Scientist: The target is an acyl carrier protein from Actinomycetota: MRKKGELVSDHTYEDRLAIREALQQFGRLNRPVAQLSDDSDLFAVGFTSHATVNVMLAIEDALDIEFPDELLNRSTFASIDSLAGAVQLSRGQL

The starting binder is a nanobody, numbered sequentially along its chain: QVQLVESGGGLVQAGGSLRLSCAASGSNFSNYVMGWYRQAPGKQRELVAAISSTNITLYADSVKGRFTLSRDNAKNTVYLQMNSLKPEDTAVYYCNVRADYDYWGQGTQVTVSS

Folding the sequences together gives this model.
């Protein structure tokens, strides 16, 4: 049971770690994910539209979420930041 | 101690506009999803729009292109600009902060007359 209104949900590390792991395993990027900042343009480093499906599925499985169809667009997959935002919105659907 | 205070509701003619504001206090909300839900009489509360900590937005299909959600983290405030309002937008609008535990405002009435 959650405590009173001071409780702060902190999925920040969990979400971003899962995203980085999915990108490392399935993103087929042209450099190690560890070299990327959270705002790096993923498409500029080799992320293709075909790889986005596998990365999405890996994130959904790792975090037990489902991305809304409305978020399944190129801008969502452009960075670790944008992926983290989509994860946040998807958790609210639970 | 978390408090969400909505403002900006009221009565407006169809085709008109309103801007809702939600001022949040009691914590730093920059890392959380904020948004708006609405509930019309006899209906379940439904998502209108949500904005992530990184400014990714999600809109209900019924409001896409008409409503715009934005946030000002310096003021702990989220805004809903509602344009081209229709009678079916009539509802109580609730501000929301999503964490493991949802926080809700008291709601503000929006009434759109034909």
């Amino acid at each position: 049971m959650r405590k009173k209104g001071e409780l702060v949900s902190d999925h920040t590390y969990e979400d971003r770690l899962a995203i980085r792991e999915a990108l490392q395993q399935f993103g087929r990027l042209n450099r190690p994910v560890a070299q990327l900042s959270d705002d790096s343009d993923l498409f500029a480093v080799g992320f293709t539209s075909h790889a986005t499906v596998n990365v999405m599925l890996a994130i959904e499985d790792a975090l037990d979420i489902e991305f809304p169809d409305e978020l399944l667009n190129r801008s969502t997959f452009a960075s670790i930041d944008s992926l983290a935002g989509a994860v946040q919105l998807s958790r609210g659907q639970l | 101690q978390v408090q969400l205070v909505e403002s900006g509701g009221g009565l407006v003619q169809a085709g008109g506009s309103l801007r809702l504001s939600c001022a949040a206090s009691g914590s730093n909300f920059s890392n959380y999803v904020m948004g708006w839900y609405r509930q019309a009489p006899g209906k379940q509360r439904e998502l209108v729009a949500a904005i992530s900590s990184t400014n990714i937005t999600l809109y209900a299909d019924s409001v896409k292109g008409r409503f715009t959600l934005s946030r000002d983290n310096a003021k702990n405030t989220v805004y809903l600009q509602m344009n081209s309002l229709k009678p079916e937008d009539t509802a109580v609008y609730y501000c929301n902060v999503r964490a493991d535990y949802d926080y809700w405002g008291q709601g503000t009435q929006v009434t759109v007359s034909s």

Where does it sit?

Colleague: CDR2 lies across the target's helical face, around E70, D81, G85, Q88 and L89, while CDR1 and CDR3 reach the N-terminal stretch near V8 and S9. All structures and binding outcomes here come from computation, not measurement.

Scientist: What happens with N31H/Y32N/T57N/R98K in the binder?

Colleague: Predicted binding is about unchanged. In CDR1, H31 keeps the backbone hydrogen bond to target Q88, but N32 gives up the tyrosine's contacts with target V8 and S9. In CDR3, K98 still bonds to target G92 but no longer to L89. These losses seem tolerable, and the start remains the incumbent.

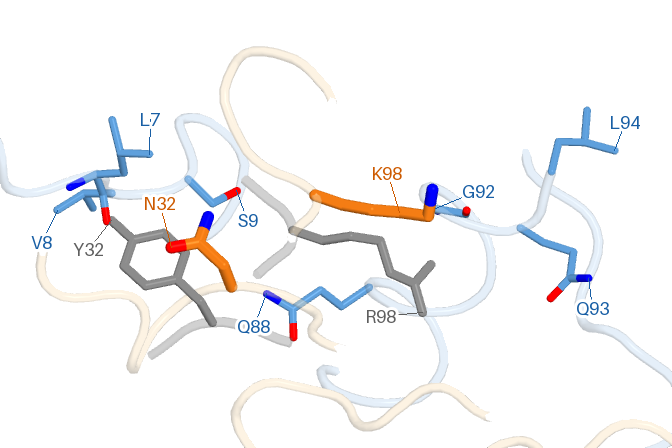
R98K and Y32N near target V8, S9 and G92, with old side chains gray, new ones orange and target residues blue. These views use one predicted model apiece and draw its polar contacts as dashes; the text counts only contacts that most of the models share.

Scientist: And Y32E/T54D/Y101L/Y103R?

Colleague: That mutant is a far poorer predicted binder, with no reliable placement on the target. T54 in CDR2 hydrogen-bonds to the backbone of target D81, so an aspartate there may be repelled. Tyrosines that contact the target's N-terminal stretch also go, leaving the cause uncertain.

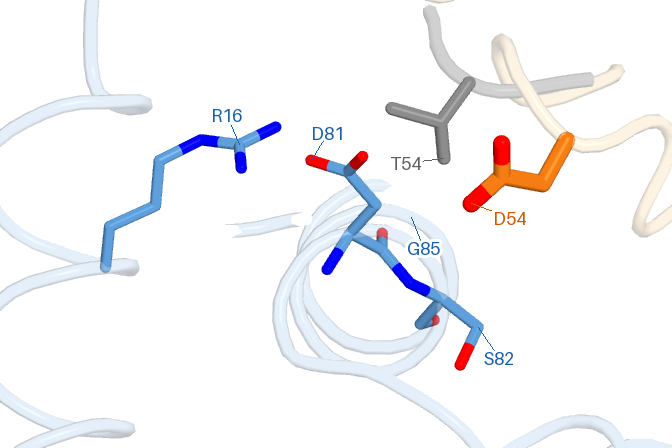
T54D with target R16, D81, S82 and G85.

Scientist: What about R98K alone?

Colleague: It is a comparable predicted binder, and the incumbent stays. Arginine bonds to the backbone of target L89 and G92, whereas lysine only grazes G92. Binder Y59 gains a backbone hydrogen bond to target E70, which may compensate.

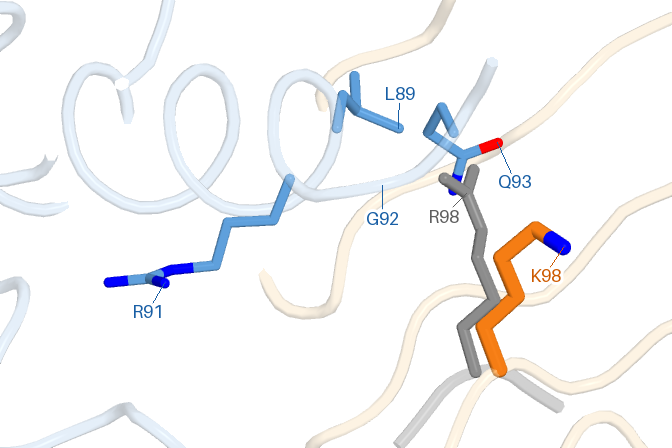
R98K with target L89, R91, G92 and Q93.

Scientist: How does S53T/A99L/D100F/Y103K fare?

Colleague: It is a poorer predicted binder and has no dependable pose. In the incumbent, S53 hydrogen-bonds to target Q88, D100 to S9, and Y103 to the backbone of G5 and L7. Phenylalanine cannot replace aspartate's side-chain bond, though any of the changes could contribute.

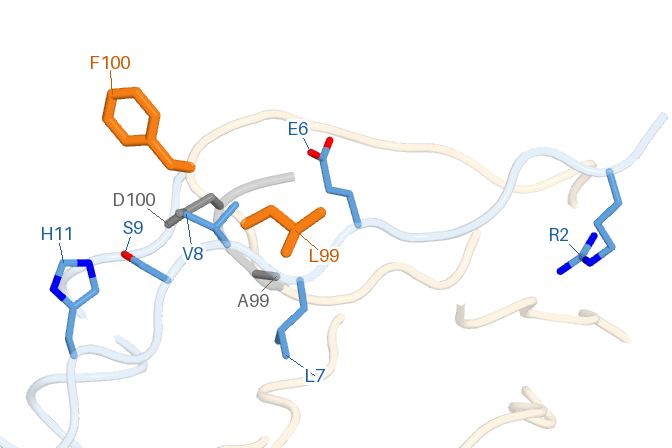
A99L and D100F with target L7, V8 and S9.

Scientist: And S53Y/L58R, both in CDR2?

Colleague: This pair makes a poorer predicted binder, with its position unresolved. S53 bonds to target Q88, and L58 rests against P68, E70 and L71. Both replacements are larger and may be hard to accommodate in this design.

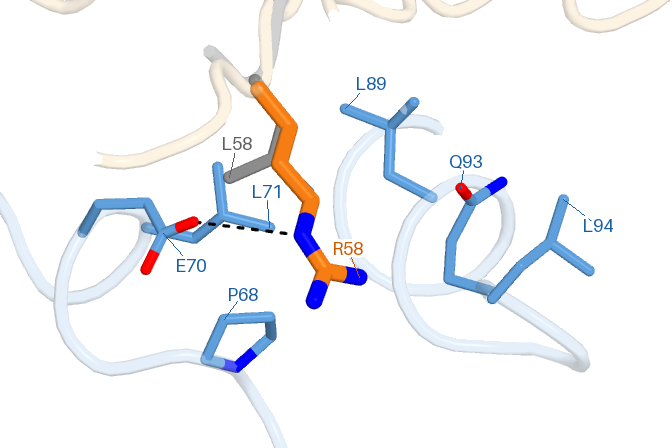
L58R with target P68, E70, L71 and L89.

Scientist: What does I56F/T57A/A99S/D100T do?

Colleague: It gives a far poorer predicted binder that finds no convincing fit. I56 nestles against target S82, G85 and L89, where a rigid ring might crowd the helix. D100, which bonds to target S9, is replaced too, so I cannot separate the effects.

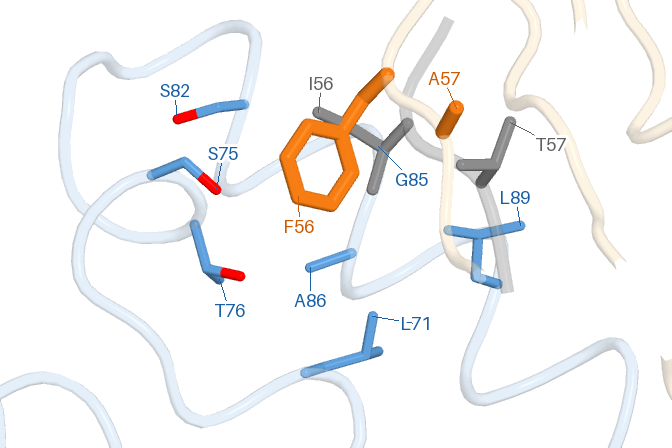
I56F and T57A with target S82, G85 and L89.

Scientist: How about Y59H/R98K?

Colleague: This is a better predicted binder and becomes the incumbent. Y59 in CDR2 only brushes target E70, but H59 hydrogen-bonds to it through both backbone and side chain. Framework K64 adds a salt bridge to the same glutamate. K98 trades arginine's hydrogen bonds for contact with target L94. Since R98K alone is neutral, the histidine probably matters, perhaps together with the lysine.

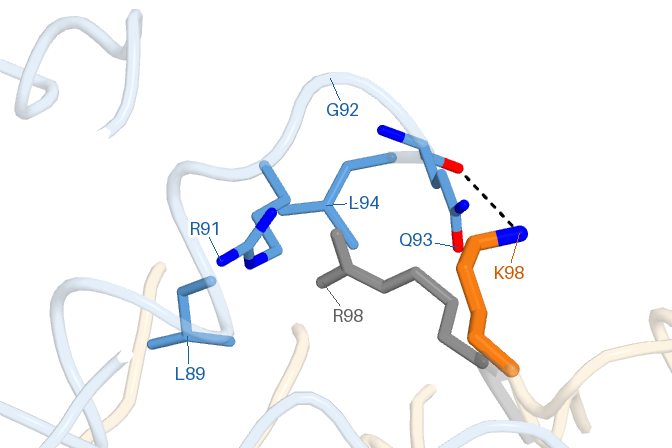
R98K with target L89, G92 and L94.

Scientist: With those carried forward, what about S52D/T54F/Y101H/D102G?

Colleague: The result is a far poorer predicted binder, without a trustworthy pose. Little S52 in CDR2 sits against target G85 and L89, where burying a charge would probably be costly. T54F also removes a hydroxyl beside target D81. Both replaced CDR3 residues have only faint contacts.

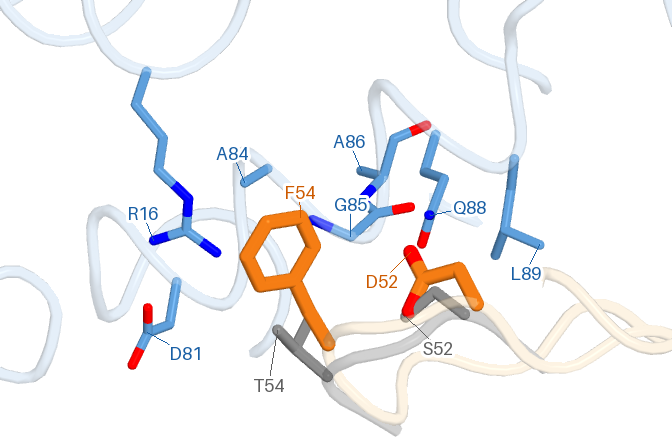
T54F and S52D, laid onto the earlier design's pose, with target D81, G85 and L89.

Scientist: And T54P/D100E?

Colleague: That one is a poorer predicted binder. P54 lies against target D81 and G85 but cannot donate threonine's hydrogen bond, and binder I56 loses contact with G85. E100 merely skims target L7, where D100 rests on V8. Either change could be responsible.

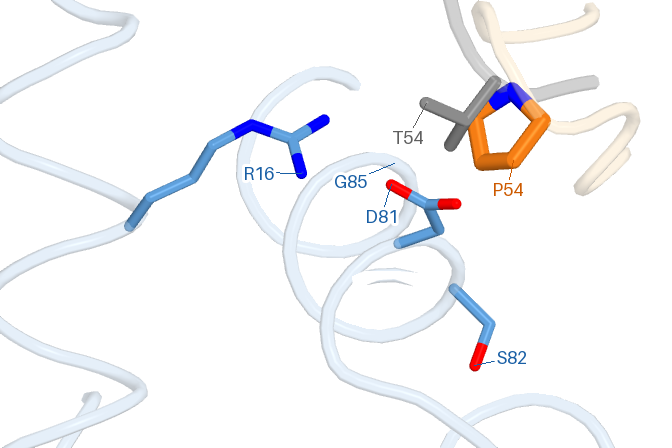
T54P with target D81, S82 and G85.

Scientist: What comes of Y32L/S52D/D100N/Y103M?

Colleague: A far poorer predicted binder, with no settled placement. Y32 and Y103 have little or no target contact in the incumbent, while D100 touches target V8. S52D again puts charge beside target G85 and L89, which makes it a suspect, although it is never isolated.

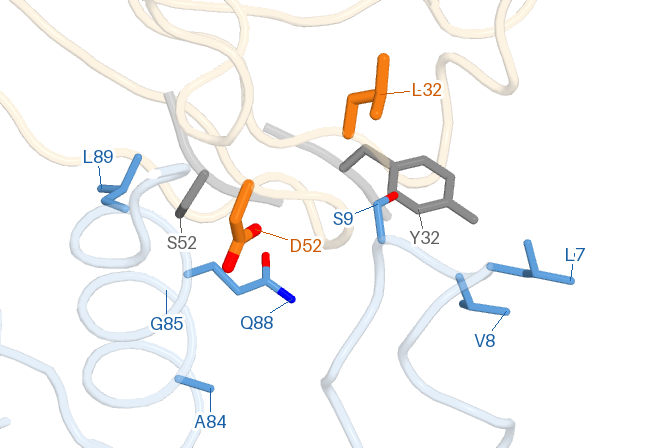
S52D and Y32L with target V8, S9, G85 and L89.

Scientist: What about N31R/S53Y/L58R/D100E?

Colleague: It is a better predicted binder, and all four changes enter the incumbent. R31 keeps the backbone bond to target Q88 and adds a salt bridge to D10. Y53 spreads over target T12, R16, A84 and Q88, hydrogen-bonding to R16. R58 retains leucine's contacts, extends to target L89 and L94, and forms a salt bridge with E70. Its long chain and charged tip plausibly suit that greasy patch with an acidic edge. E100 makes only light contact.

S53Y/L58R lowers predicted binding in the starting design, so its effect seems to depend on the accompanying residues.

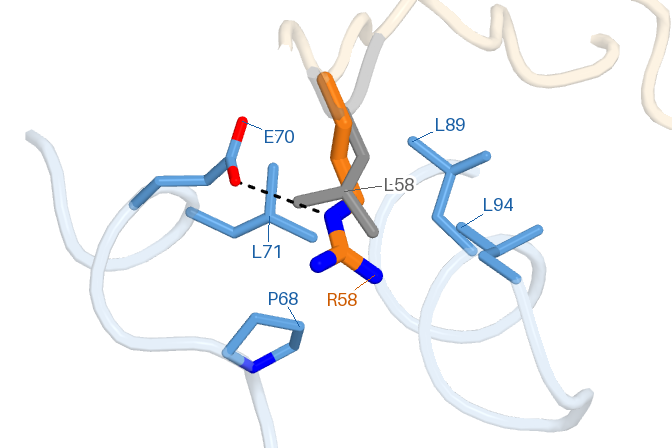
L58R with target P68, E70, L71, L89 and L94.

Scientist: And I51E/Y101Q on that background?

Colleague: The mutant is a far poorer predicted binder and cannot be placed reliably. I51 only grazes target L89, and Y101 target G5, so contacts explain little. This isoleucine usually points into a nanobody's core, where glutamate could disturb the support for CDR2.

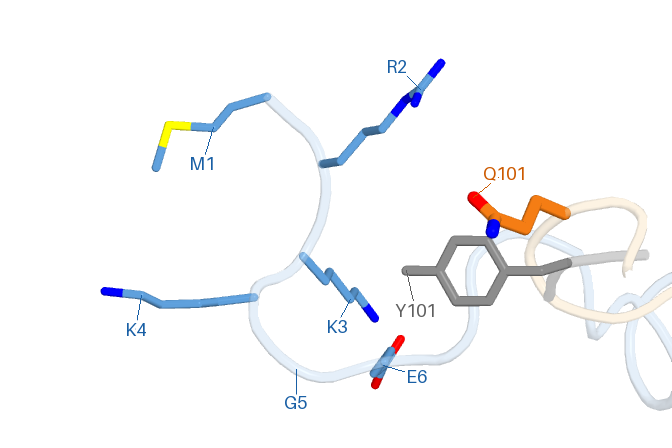
Y101Q with target K3, K4, G5 and E6.

Scientist: How does T54S/I56V/R58K/D102S do?

Colleague: It is a far poorer predicted binder, and its pose is uncertain. The changes are mostly conservative, but they shorten the CDR2 side chains that meet target D81, S82, E70 and L89. Small losses of fit may add up.

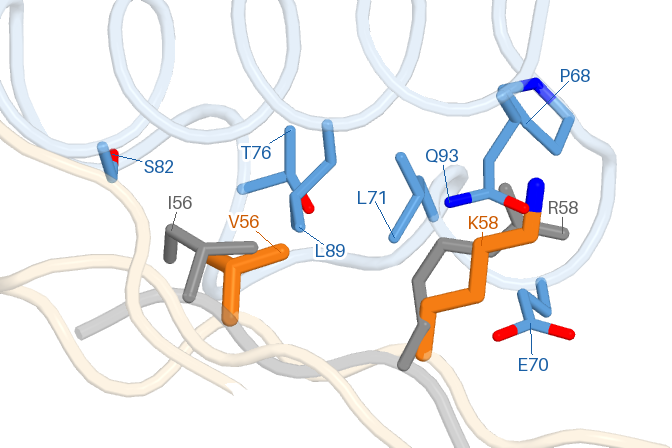
R58K and I56V with target E70, S82 and L89.

Scientist: What about T54P alone?

Colleague: Here it yields a better predicted binder, the new incumbent. Threonine's hydrogen bonds to the backbone of target D81 and G85 give way to proline resting on D81 and S82. Binder S52 now bonds to G85, Y53 moves from target T12 to D81, and H59 gains a bond to E70. R31 loses its links to target D10 and Q88.

Proline may hold CDR2 in a shape that suits the helix. T54P/D100E is unfavorable earlier, yet both are present now, so the changes at binder positions 31, 53 and 58 appear to make the difference.

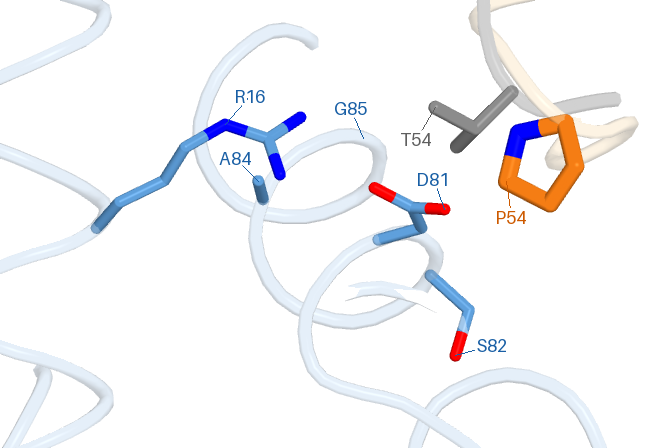
T54P with target D81, S82 and G85.

Scientist: And R58H/Y101Q?

Colleague: Together they make a far poorer predicted binder. H58 keeps target P68 and L94 and bonds to E70, but loses arginine's contact and backbone bond with L89. In the incumbent, Y101 lies along target K4, E6 and L7, whereas Q101 finds no lasting contact. Backbone bonds from binder E100 to target V8 and from D102 to G5 also disappear, so both regions suffer.

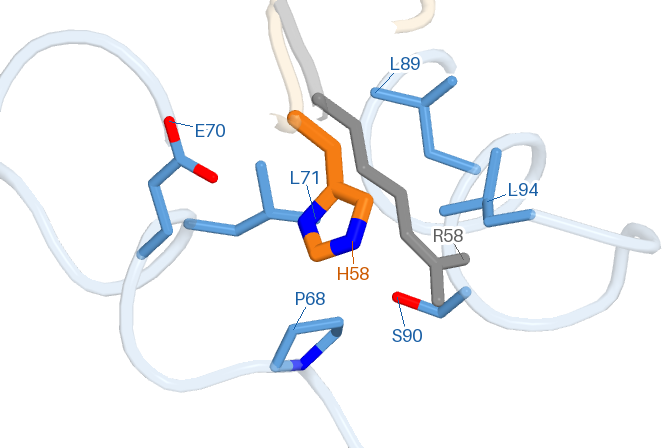
R58H with target P68, E70, L89 and L94.

Scientist: What happens with V33T/Y53I/D102Q/Y103F?

Colleague: It is a far poorer predicted binder, and the pose shifts. T33 swaps valine's nonpolar contact with target Q88 and L89 for a hydrogen bond to Q88, while I53 stays by D81. Q102 loses the backbone pairing with target G5 and E6, and F103 leaves R2 and K4. New contacts, including a salt bridge from binder R31 to target D81, apparently fail to compensate.

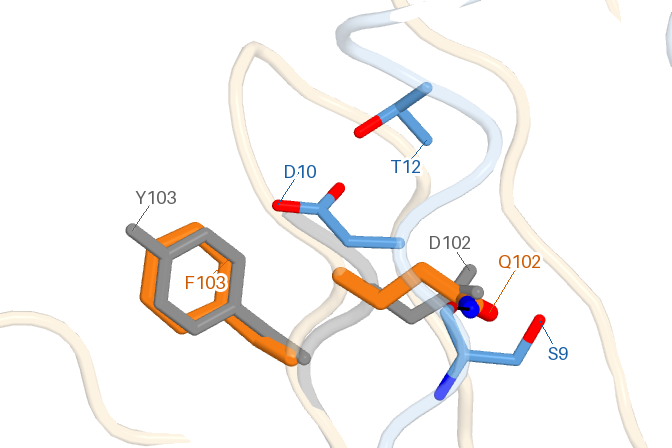
D102Q and Y103F, with the old binder laid onto the new pose, beside target S9, D10 and T12.

Scientist: And Y101D alone?

Colleague: That is a poorer predicted binder. Aspartate keeps none of tyrosine's contacts with target K4, E6 and L7, and binder E100 and D102 lose their backbone bonds to V8, G5 and E6. The ring probably helps hold CDR3 against the target's strand, which a short, charged side chain does less well.

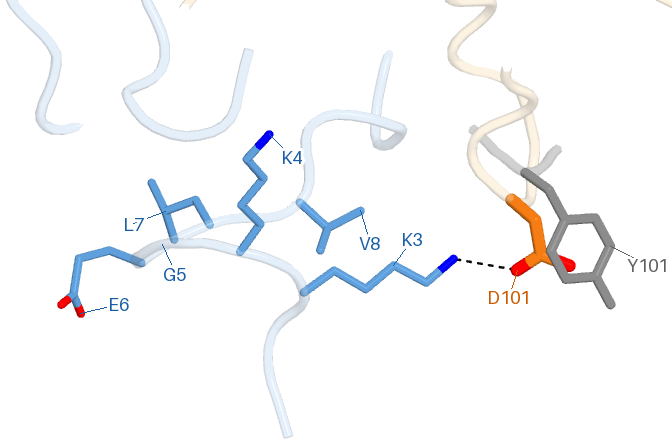
Y101D with target K4, G5, E6 and L7.

Scientist: Which design comes out best overall?

Colleague: The one carrying N31R/S53Y/T54P/L58R/Y59H/R98K/D100E. It is a far better predicted binder than the start, with a confidently modelled interface. Its sequence is: QVQLVESGGGLVQAGGSLRLSCAASGSNFSRYVMGWYRQAPGKQRELVAAISYPNITRHADSVKGRFTLSRDNAKNTVYLQMNSLKPEDTAVYYCNVKAEYDYWGQGTQVTVSS

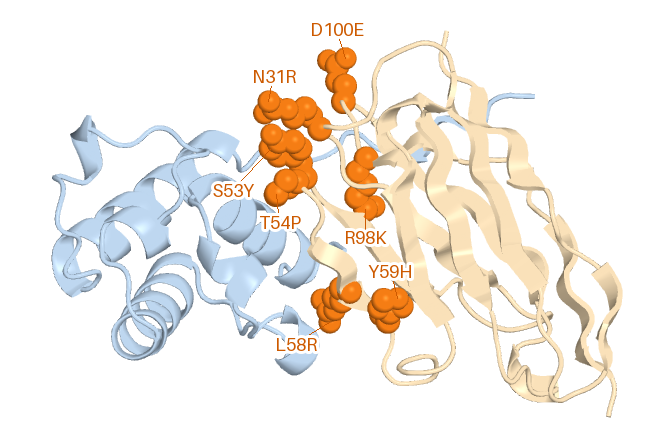
The final complex, with the target pale blue, the binder pale orange and side chains that differ from the start as orange spheres.

Scientist: So what does this target want from a binder?

Colleague: The predictions favor a close fit along the helix carrying target D81 to L89: small, uncharged S52, nonpolar V33 and I56, and, in this background, Y53 and P54. They favor the long R58 across target P68, L89 and L94, with K98 also reaching L94, and a hydrogen-bonding H59 and positive K64 beside target E70. At the target's N-terminal strand, they favor backbone pairing through binder E100, D102 and W104, with aromatic Y101 and Y103 lying alongside.

They disfavor aspartate at binder position 101. Less certainly, since these changes come in groups, they argue against acids at 51, 52 and 54, a ring at 56, and shorter side chains at 58.